# Designing a minibinder for a halobacterial winged helix-turn-helix protein

How can a small protein grip a surface where oily and charged groups sit side by side? This site, on a winged helix-turn-helix domain-containing protein from Halobacteria, mixes leucine, methionine and aromatic rings with glutamate, lysine and arginine. A binder must cover the nonpolar patches without stranding charges away from water.

Target sequence: MTDDDSSQNDSLLDLGANRGDPLSDINEHDQDLASMSAEGKKALALEKVRRAVRKHGEDGISVTEIMEVTGLTRKTVSSHLDRLRNLREIYRQKKGKQMFLYYPNGKPLHGVGREYIECSDGETGIEIQLAKGKNDDLYFHVTEKRFSLLEGETSEGAIIFPMEDLDKVFKGLNSLSEEVDQDHVHN

The starting binder has 63 residues, with two helices joined by an acidic loop: QRRINMFLFMRLLESLIPDFLDEYPDFQIKDDDDDDDGDPEANAIVERLSEQALELYEERYQQ

The two are predicted to dock like this:
Amino acid sequence: MTDDDSSQNDSLLDLGANRGDPLSDINEHDQDLASMSAEGKKALALEKVRRAVRKHGEDGISVTEIMEVTGLTRKTVSSHLDRLRNLREIYRQKKGKQMFLYYPNGKPLHGVGREYIECSDGETGIEIQLAKGKNDDLYFHVTEKRFSLLEGETSEGAIIFPMEDLDKVFKGLNSLSEEVDQDHVHN
Amino acid sequence: QRRINMFLFMRLLESLIPDFLDEYPDFQIKDDDDDDDGDPEANAIVERLSEQALELYEERYQQ
């Protein structure tokens, strides 16, 4: 007495039953496209700040100099610099009492593929790439990224470790994972 | 069926931005976030890149 109504409602609530041609799906997301446009403009500004540090920051670049190169406000530049520092793409050093200089933190190794992992939550991605450090040593750069349309940008971070320590990192991760599995089995 | 994974879409969109800036390195953005219509040139570029990202998304993740 109850099953057919539930099944039809689930199908209708799952917009898949409303499938038109592919272009109509894009048009049905016009409000989402406006939100994507705002995020896209932030991504464009972030790339300009990233490039300012990579191009002009070998000996350190200040916020004021980045503002001059990019045409962006101090608030926007500072916000994107904080994000790039959290991603460990750049670092800063205090010069004097009231000034920070920003520096690029290595550079991606061109010509080597990147690995991308979509986490099971569907909202978190992990990007893995090789980067070259100051002594031409190779490092893995593992970046966490998240996106939520409801809350906007979420926390992002990165870890960096030498390529030669991969086995140590892997053993550490496996050791902790095995501890949980052993406790889970006993419980 | 036709739900768009916004994370994968945004990753594709973000991947197109470096290529755009390689071609137009002096492109300026007005940093006035009072309202969305304050920078129509940037809005048009982001719309164009979003359309390209959607085409890539459909090629890779939807058949």

All structures and binding outcomes here are computational estimates, and none has been measured. Each design changes the working design, the best so far, and is compared with it.

## p.Leu21Gln

What happens when Leu21, in the binder's first helix, becomes glutamine? The change is predicted to weaken binding greatly. Leucine lies against target Leu44, Glu47, Lys48 and Arg51, whereas the variant cannot be placed reliably. Long charged side chains have nonpolar stems, which probably suit leucine better than a polar amide. The starting binder remains the working design.

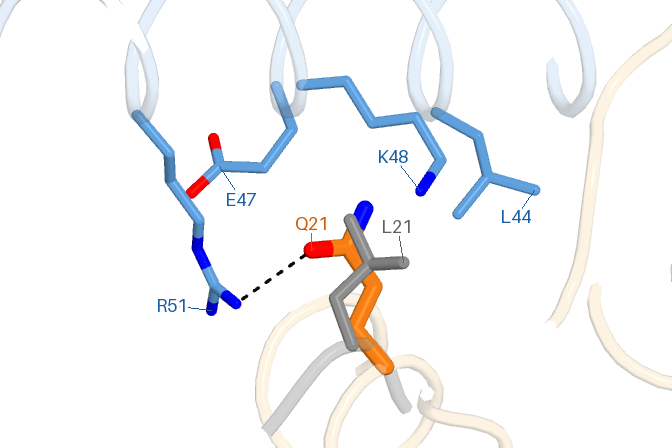
Binder p.Leu21Gln, with the old side chain gray, the new one orange, and target Leu44, Glu47, Lys48 and Arg51 blue. Each close-up shows one of several predicted models, with close polar atoms joined by dashes; the text counts only contacts that most of the models share.

## p.Ser50Thr

Does an extra methyl group at position 50, in the binder's second helix, matter? The modelled interaction gets stronger. Serine has no lasting contact, but threonine meets target Leu33, Met36 and Ser37, plausibly filling space beside that largely nonpolar patch.

The binder also shifts, bringing its Ile4, Leu13 and Glu51 against target Met36, Gly40 and Leu33, respectively. Binder Arg11 loses a salt bridge to target Glu127 but escapes the like charge of Lys145. This becomes the working design.

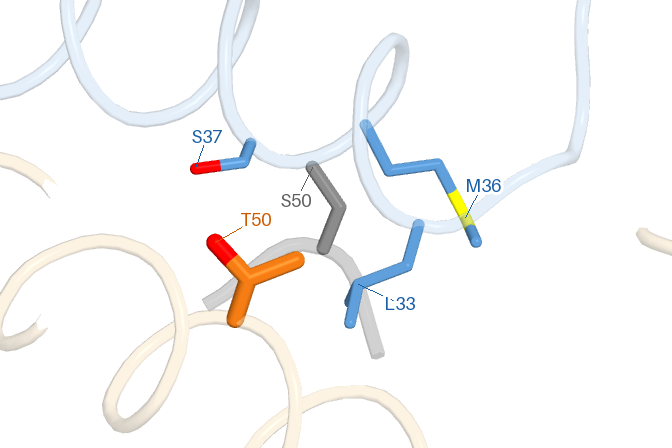
Binder p.Ser50Thr with target Leu33, Met36 and Ser37.

## p.Phe20Met

Can methionine stand in for the ring at binder position 20, in the first helix? This design is predicted to bind worse. Both side chains touch target Leu44, so that contact alone does not explain the result. The binder moves and its Glu51 leaves target Leu33, suggesting that the rigid ring helps set the overall fit. Phe20 stays.

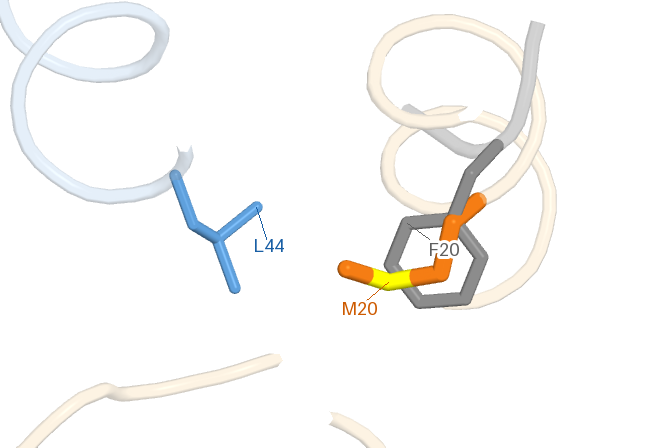
Binder p.Phe20Met with target Leu44.

## p.Met6Asn + p.Asp33Tyr + p.Asn43Asp

How does the binder fare with a change in each helix and one in the loop between? Together they are predicted to destabilize the complex severely. Binder Met6 spans target Met36 and Phe147, while the shorter, polar asparagine reaches only Phe147. Tyr33 gives up the aspartate's salt bridge to target Lys75, and Asp43 turns a hydrogen bond with target Lys41 into a salt bridge.

Lost nonpolar cover is a plausible cost, although the effects cannot be separated. None of the changes is kept.

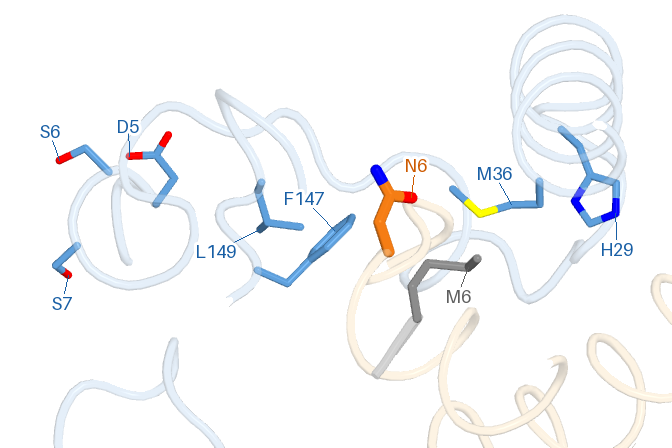
Binder p.Met6Asn with nearby target residues, including Met36, Phe147 and Leu149.

## p.Phe7Arg + p.Phe20His + p.Asp32Gln

What if two phenylalanines in the first helix turn polar and a loop aspartate loses its charge? The design scores far below the working design, and no dependable binding arrangement emerges. Binder Phe7 had rested on target Tyr116 and Phe20 on target Leu44, while Asp32 had no regular partner. Removing both nonpolar rings may be the problem, but neither is tested alone here. The set is dropped.

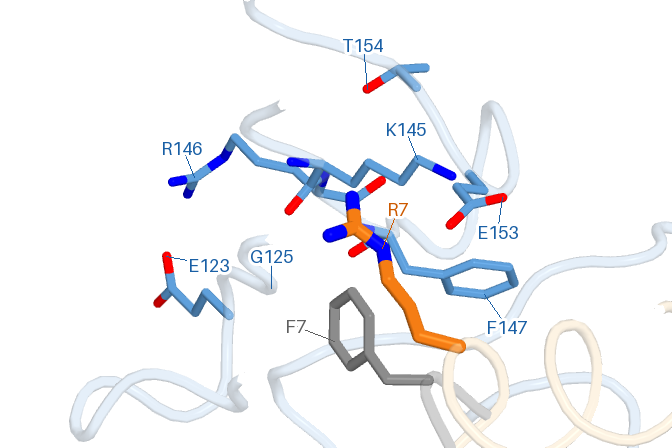
Binder p.Phe7Arg, laid onto the earlier design's pose, with target residues including Gly125, Lys145, Phe147 and Glu153.

## p.Ile4Thr + p.Gln28Arg + p.Leu49Phe

What follows from changing the binder's N-terminal segment, loop and second helix together? Binding is predicted to weaken. Binder Ile4 touches target Gln31 and Met36, contacts that the smaller, more polar threonine loses as the pose shifts. Gln28 and Leu49 only graze the target, and their replacements find no lasting partners. The isoleucine is a reasonable suspect, though unproven, and the working design stands.

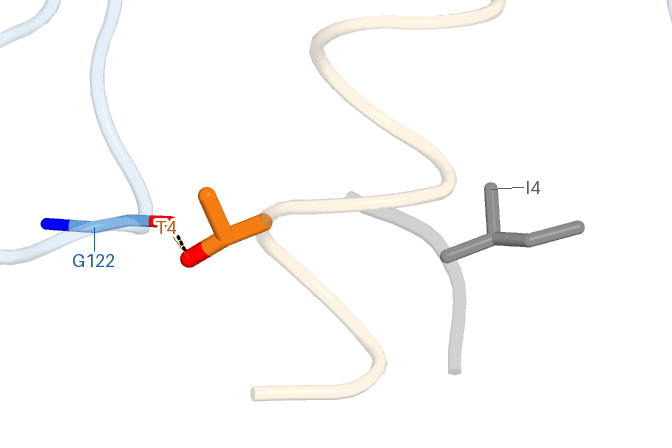
Binder p.Ile4Thr with target Gly122, the old binder laid onto the new pose.

## p.Arg2Leu + p.Ile29Leu + p.Lys30Tyr

Do these changes outside the binder's helices make a difference? Predicted binding stays about the same. Binder Leu2 forms a backbone hydrogen bond with target Gln31, where arginine had no steady contact. Leu29 keeps isoleucine's contacts with target Leu44 and Ala45 and adds Lys41 and Leu72, while position 30 still just brushes target Lys41. More contacts need not mean a better predicted complex, and these changes are left behind.

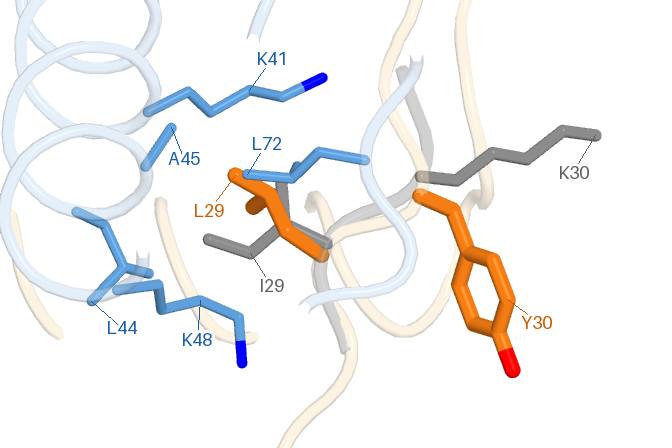
Binder p.Ile29Leu + p.Lys30Tyr with target Lys41, Leu44, Ala45, Lys48 and Leu72.

## p.Arg11Val + p.Glu14Trp + p.Asp32Asn

How does the complex respond when three charged binder residues become neutral? The modelled interaction gets much weaker. In the first helix, Val11 touches target Tyr116 as arginine did. Trp14 replaces a glutamate uncomfortably near target Glu153 and lies against that residue and Ala43. Loop position 32 remains without a partner.

The binder shifts and its Leu13 leaves target Gly40, but the contacts do not account for so large a decline. The working design is retained.

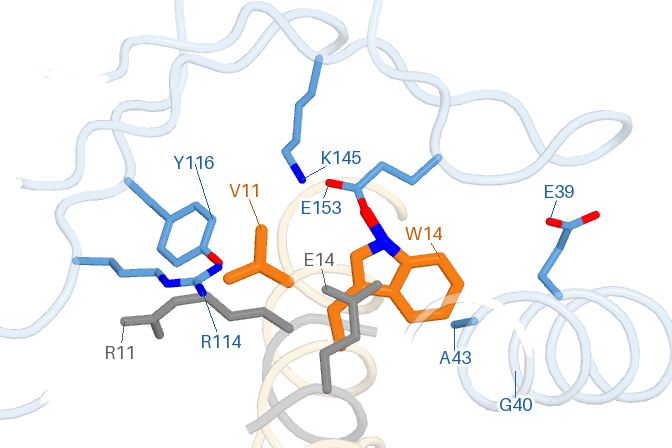
Binder p.Arg11Val + p.Glu14Trp with target residues including Ala43, Tyr116 and Glu153.

## p.Pro18Val + p.Ile45Val + p.Glu58Lys

What comes of replacing a proline in the first helix along with two residues in the second? The combination is predicted to stabilize the complex. Binder position 18 keeps its backbone hydrogen bond to target Arg51, and positions 45 and 58 have no consistent target contact before or after.

The differences lie elsewhere. As the binder resettles, its Leu21 backbone bonds to target Arg51, Ile29 reaches target Leu72 and Val46 meets target Ser37, while Phe20 leaves target Leu44. Valine restores a backbone NH that proline lacks and may reshape the helix, but no single change can take the credit. All three enter the working design.

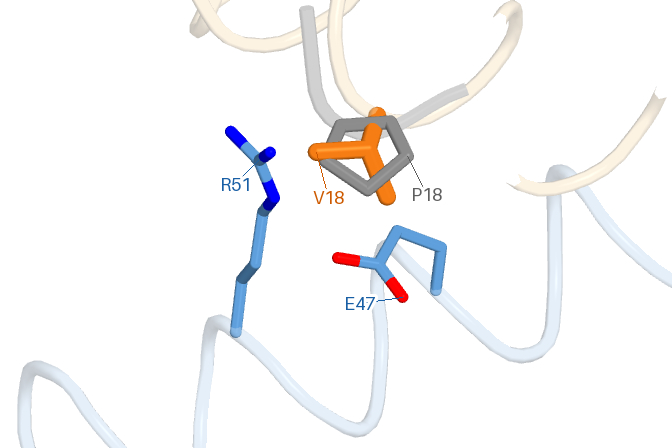
Binder p.Pro18Val with target Glu47 and Arg51.

## p.Leu21Lys

Can lysine, with its long carbon stem, serve at binder position 21? It is predicted to bind far worse. It still touches target Leu44, Glu47 and Arg51 but loses Lys48. Binder Phe27 also loses its backbone hydrogen bond to that lysine, and Ile29 leaves target Leu72. New salt bridges elsewhere do not compensate.

Taken with the glutamine result, this suggests that the spot needs a nonpolar side chain, with repulsion from the target's positive charges a possible extra cost here. Leu21 stays.

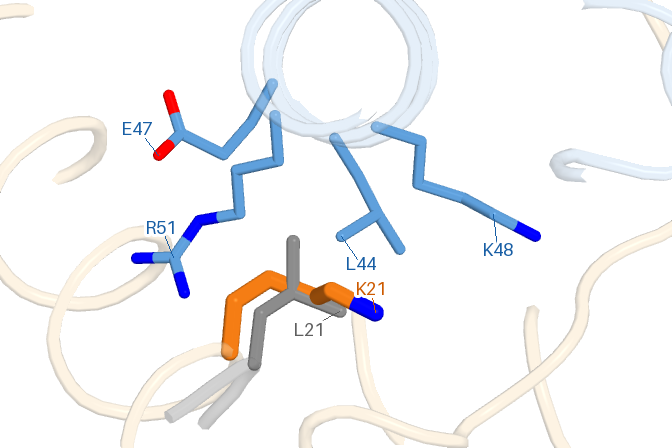
Binder p.Leu21Lys with target Leu44, Glu47, Lys48 and Arg51.

## p.Arg3Tyr + p.Arg11Gln + p.Val18Tyr

What do two tyrosines and a glutamine do near the N-terminus and along the first helix? The design scores level with the working design. Binder Tyr18 keeps the backbone bond to target Arg51 and adds contact with that residue and His110. Meanwhile, Gln11 only skims target Tyr116, where arginine rested, and Tyr3 loses arginine's faint contacts. Gains and losses may cancel, or may all be minor. The changes are not adopted.

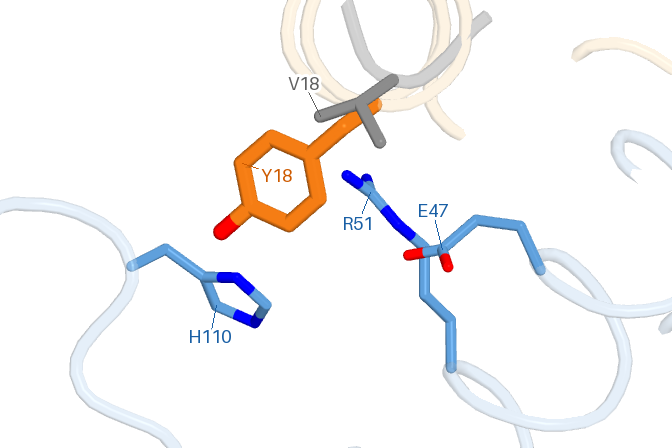
Binder p.Val18Tyr with target Glu47, Arg51 and His110.

## p.Gln28Glu

Does another negative charge in the binder's loop matter? The modelled interaction is essentially unchanged. Glutamine lightly brushes target Lys48, Val69, Thr70 and Gly71, and glutamate makes no lasting contact. Having a lysine nearby does not guarantee a salt bridge. Gln28 is kept.

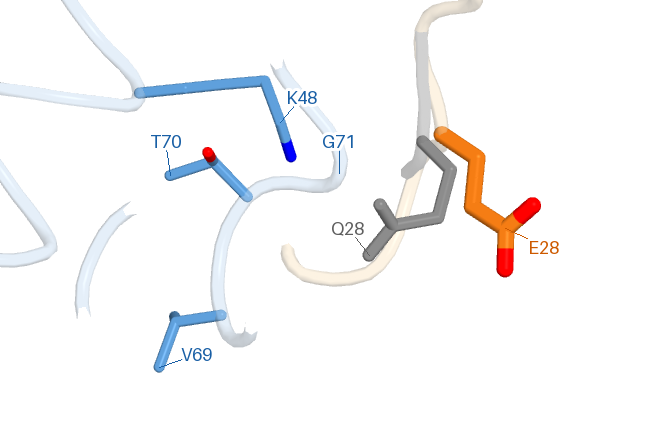
Binder p.Gln28Glu with target Lys48, Val69, Thr70 and Gly71.

## p.Asp22Asn

What if Asp22, in the binder's first helix, becomes its neutral amide? Predicted binding hardly moves. The salt bridge with target Arg51 becomes a hydrogen bond, and the pose adjusts. A polar partner seems sufficient here, perhaps because water screens the charge pair. The working design keeps Asp22.

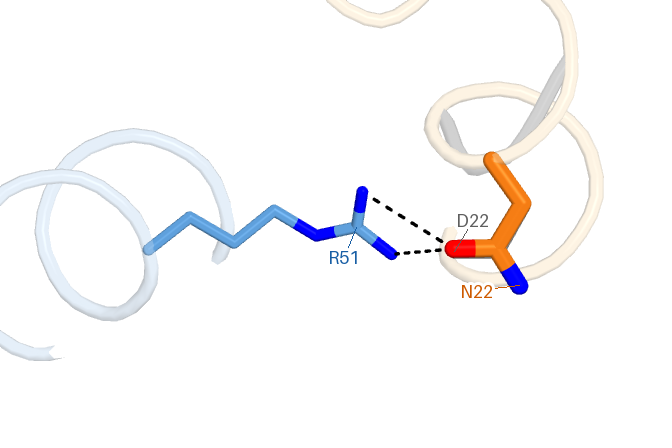
Binder p.Asp22Asn with target Arg51.

## p.Leu13Phe + p.Thr50Ala + p.Glu51Arg

What happens with a larger residue in the first helix, and a smaller one beside a reversed charge in the second? The design is predicted to bind about as well as before. Binder Phe13 settles against target Gly40, which leucine now only grazes. Ala50 keeps just a faint touch on target Leu33 and Ser37, and Arg51 contacts target Leu33 as glutamate did.

Threonine is therefore not indispensable in this combination, possibly because the phenylalanine makes up for it. The set is not carried forward.

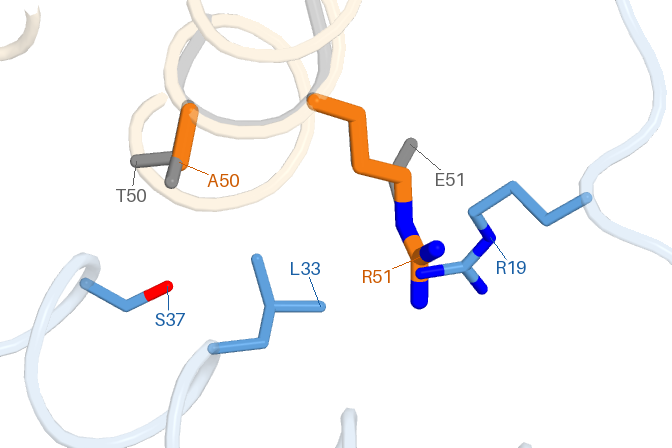
Binder p.Thr50Ala + p.Glu51Arg with target Arg19, Leu33 and Ser37, the old binder laid onto the new pose.

## p.Leu13Glu

How does glutamate fare at binder position 13? It is predicted to weaken binding. Either side chain makes only glancing contact with target Met36 and Gly40, and binder Arg11 even regains its salt bridge to target Glu127, so the contacts explain little. A carboxylate may be costly beside this uncharged surface, which would fit the tolerance of phenylalanine in the previous combination. Leu13 remains.

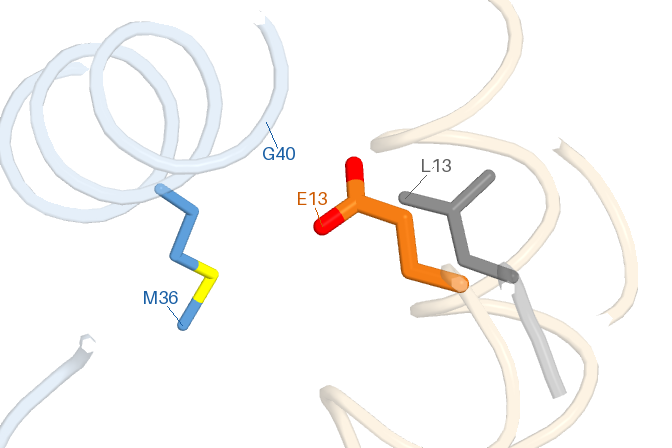
Binder p.Leu13Glu with target Met36 and Gly40.

## p.Glu51Lys

What does reversing the charge at binder position 51 do by itself? It has no appreciable effect on predicted binding. Lysine touches target Leu33, as glutamate and arginine do, so the contact probably uses their carbon stems regardless of charge. The working design is unchanged.

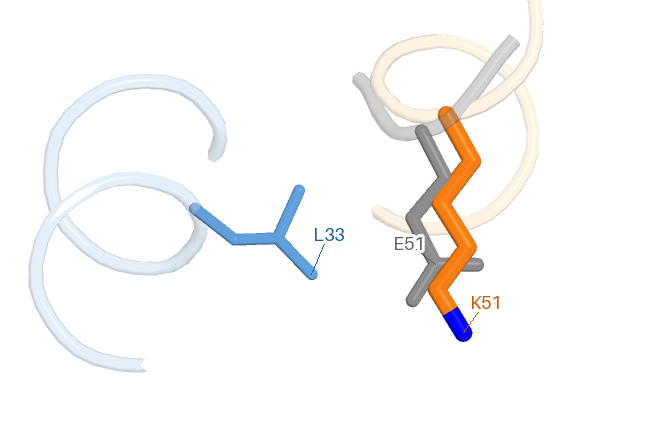
Binder p.Glu51Lys with target Leu33.

## The resulting binder

The best design carries p.Pro18Val + p.Ile45Val + p.Ser50Thr + p.Glu58Lys. It is predicted to bind far better than the starting binder, and its interface is modelled with confidence.

Its sequence: QRRINMFLFMRLLESLIVDFLDEYPDFQIKDDDDDDDGDPEANAVVERLTEQALELYKERYQQ

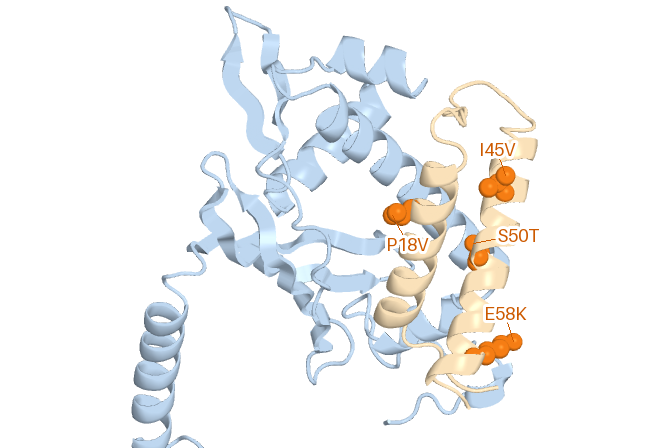
The whole final complex, with the target pale blue, the binder pale orange and side chains that differ from the start as orange spheres.

## What this target wants from a binder

The predictions most clearly favor leucine at binder position 21, against target Leu44 and the stems of Glu47, Lys48 and Arg51. They also favor threonine over serine at 50, beside target Leu33, Met36 and Ser37, phenylalanine over methionine at 20, and an uncharged, nonpolar residue at 13. Val18, Val45 and Lys58 are supported only as a group.

In the model, binder Ile4, Met6, Phe7, Phe9 and Met10 cover the region around target Met36, Tyr116 and Phe147, while Ile17 and Ile29 flank target Leu44. Binder Asp31 hydrogen-bonds to target Thr73 and Thr76, and Asn43 to target Lys41. None of these is tested alone. Position 22 accepts aspartate or asparagine opposite target Arg51, and binder position 51 accepts either charge.

The predictions argue against polar or charged side chains at 21, an acid at 13 and, less certainly, polar replacements at 4, 6 and 7. They favor preserving the nonpolar fit over collecting extra salt bridges.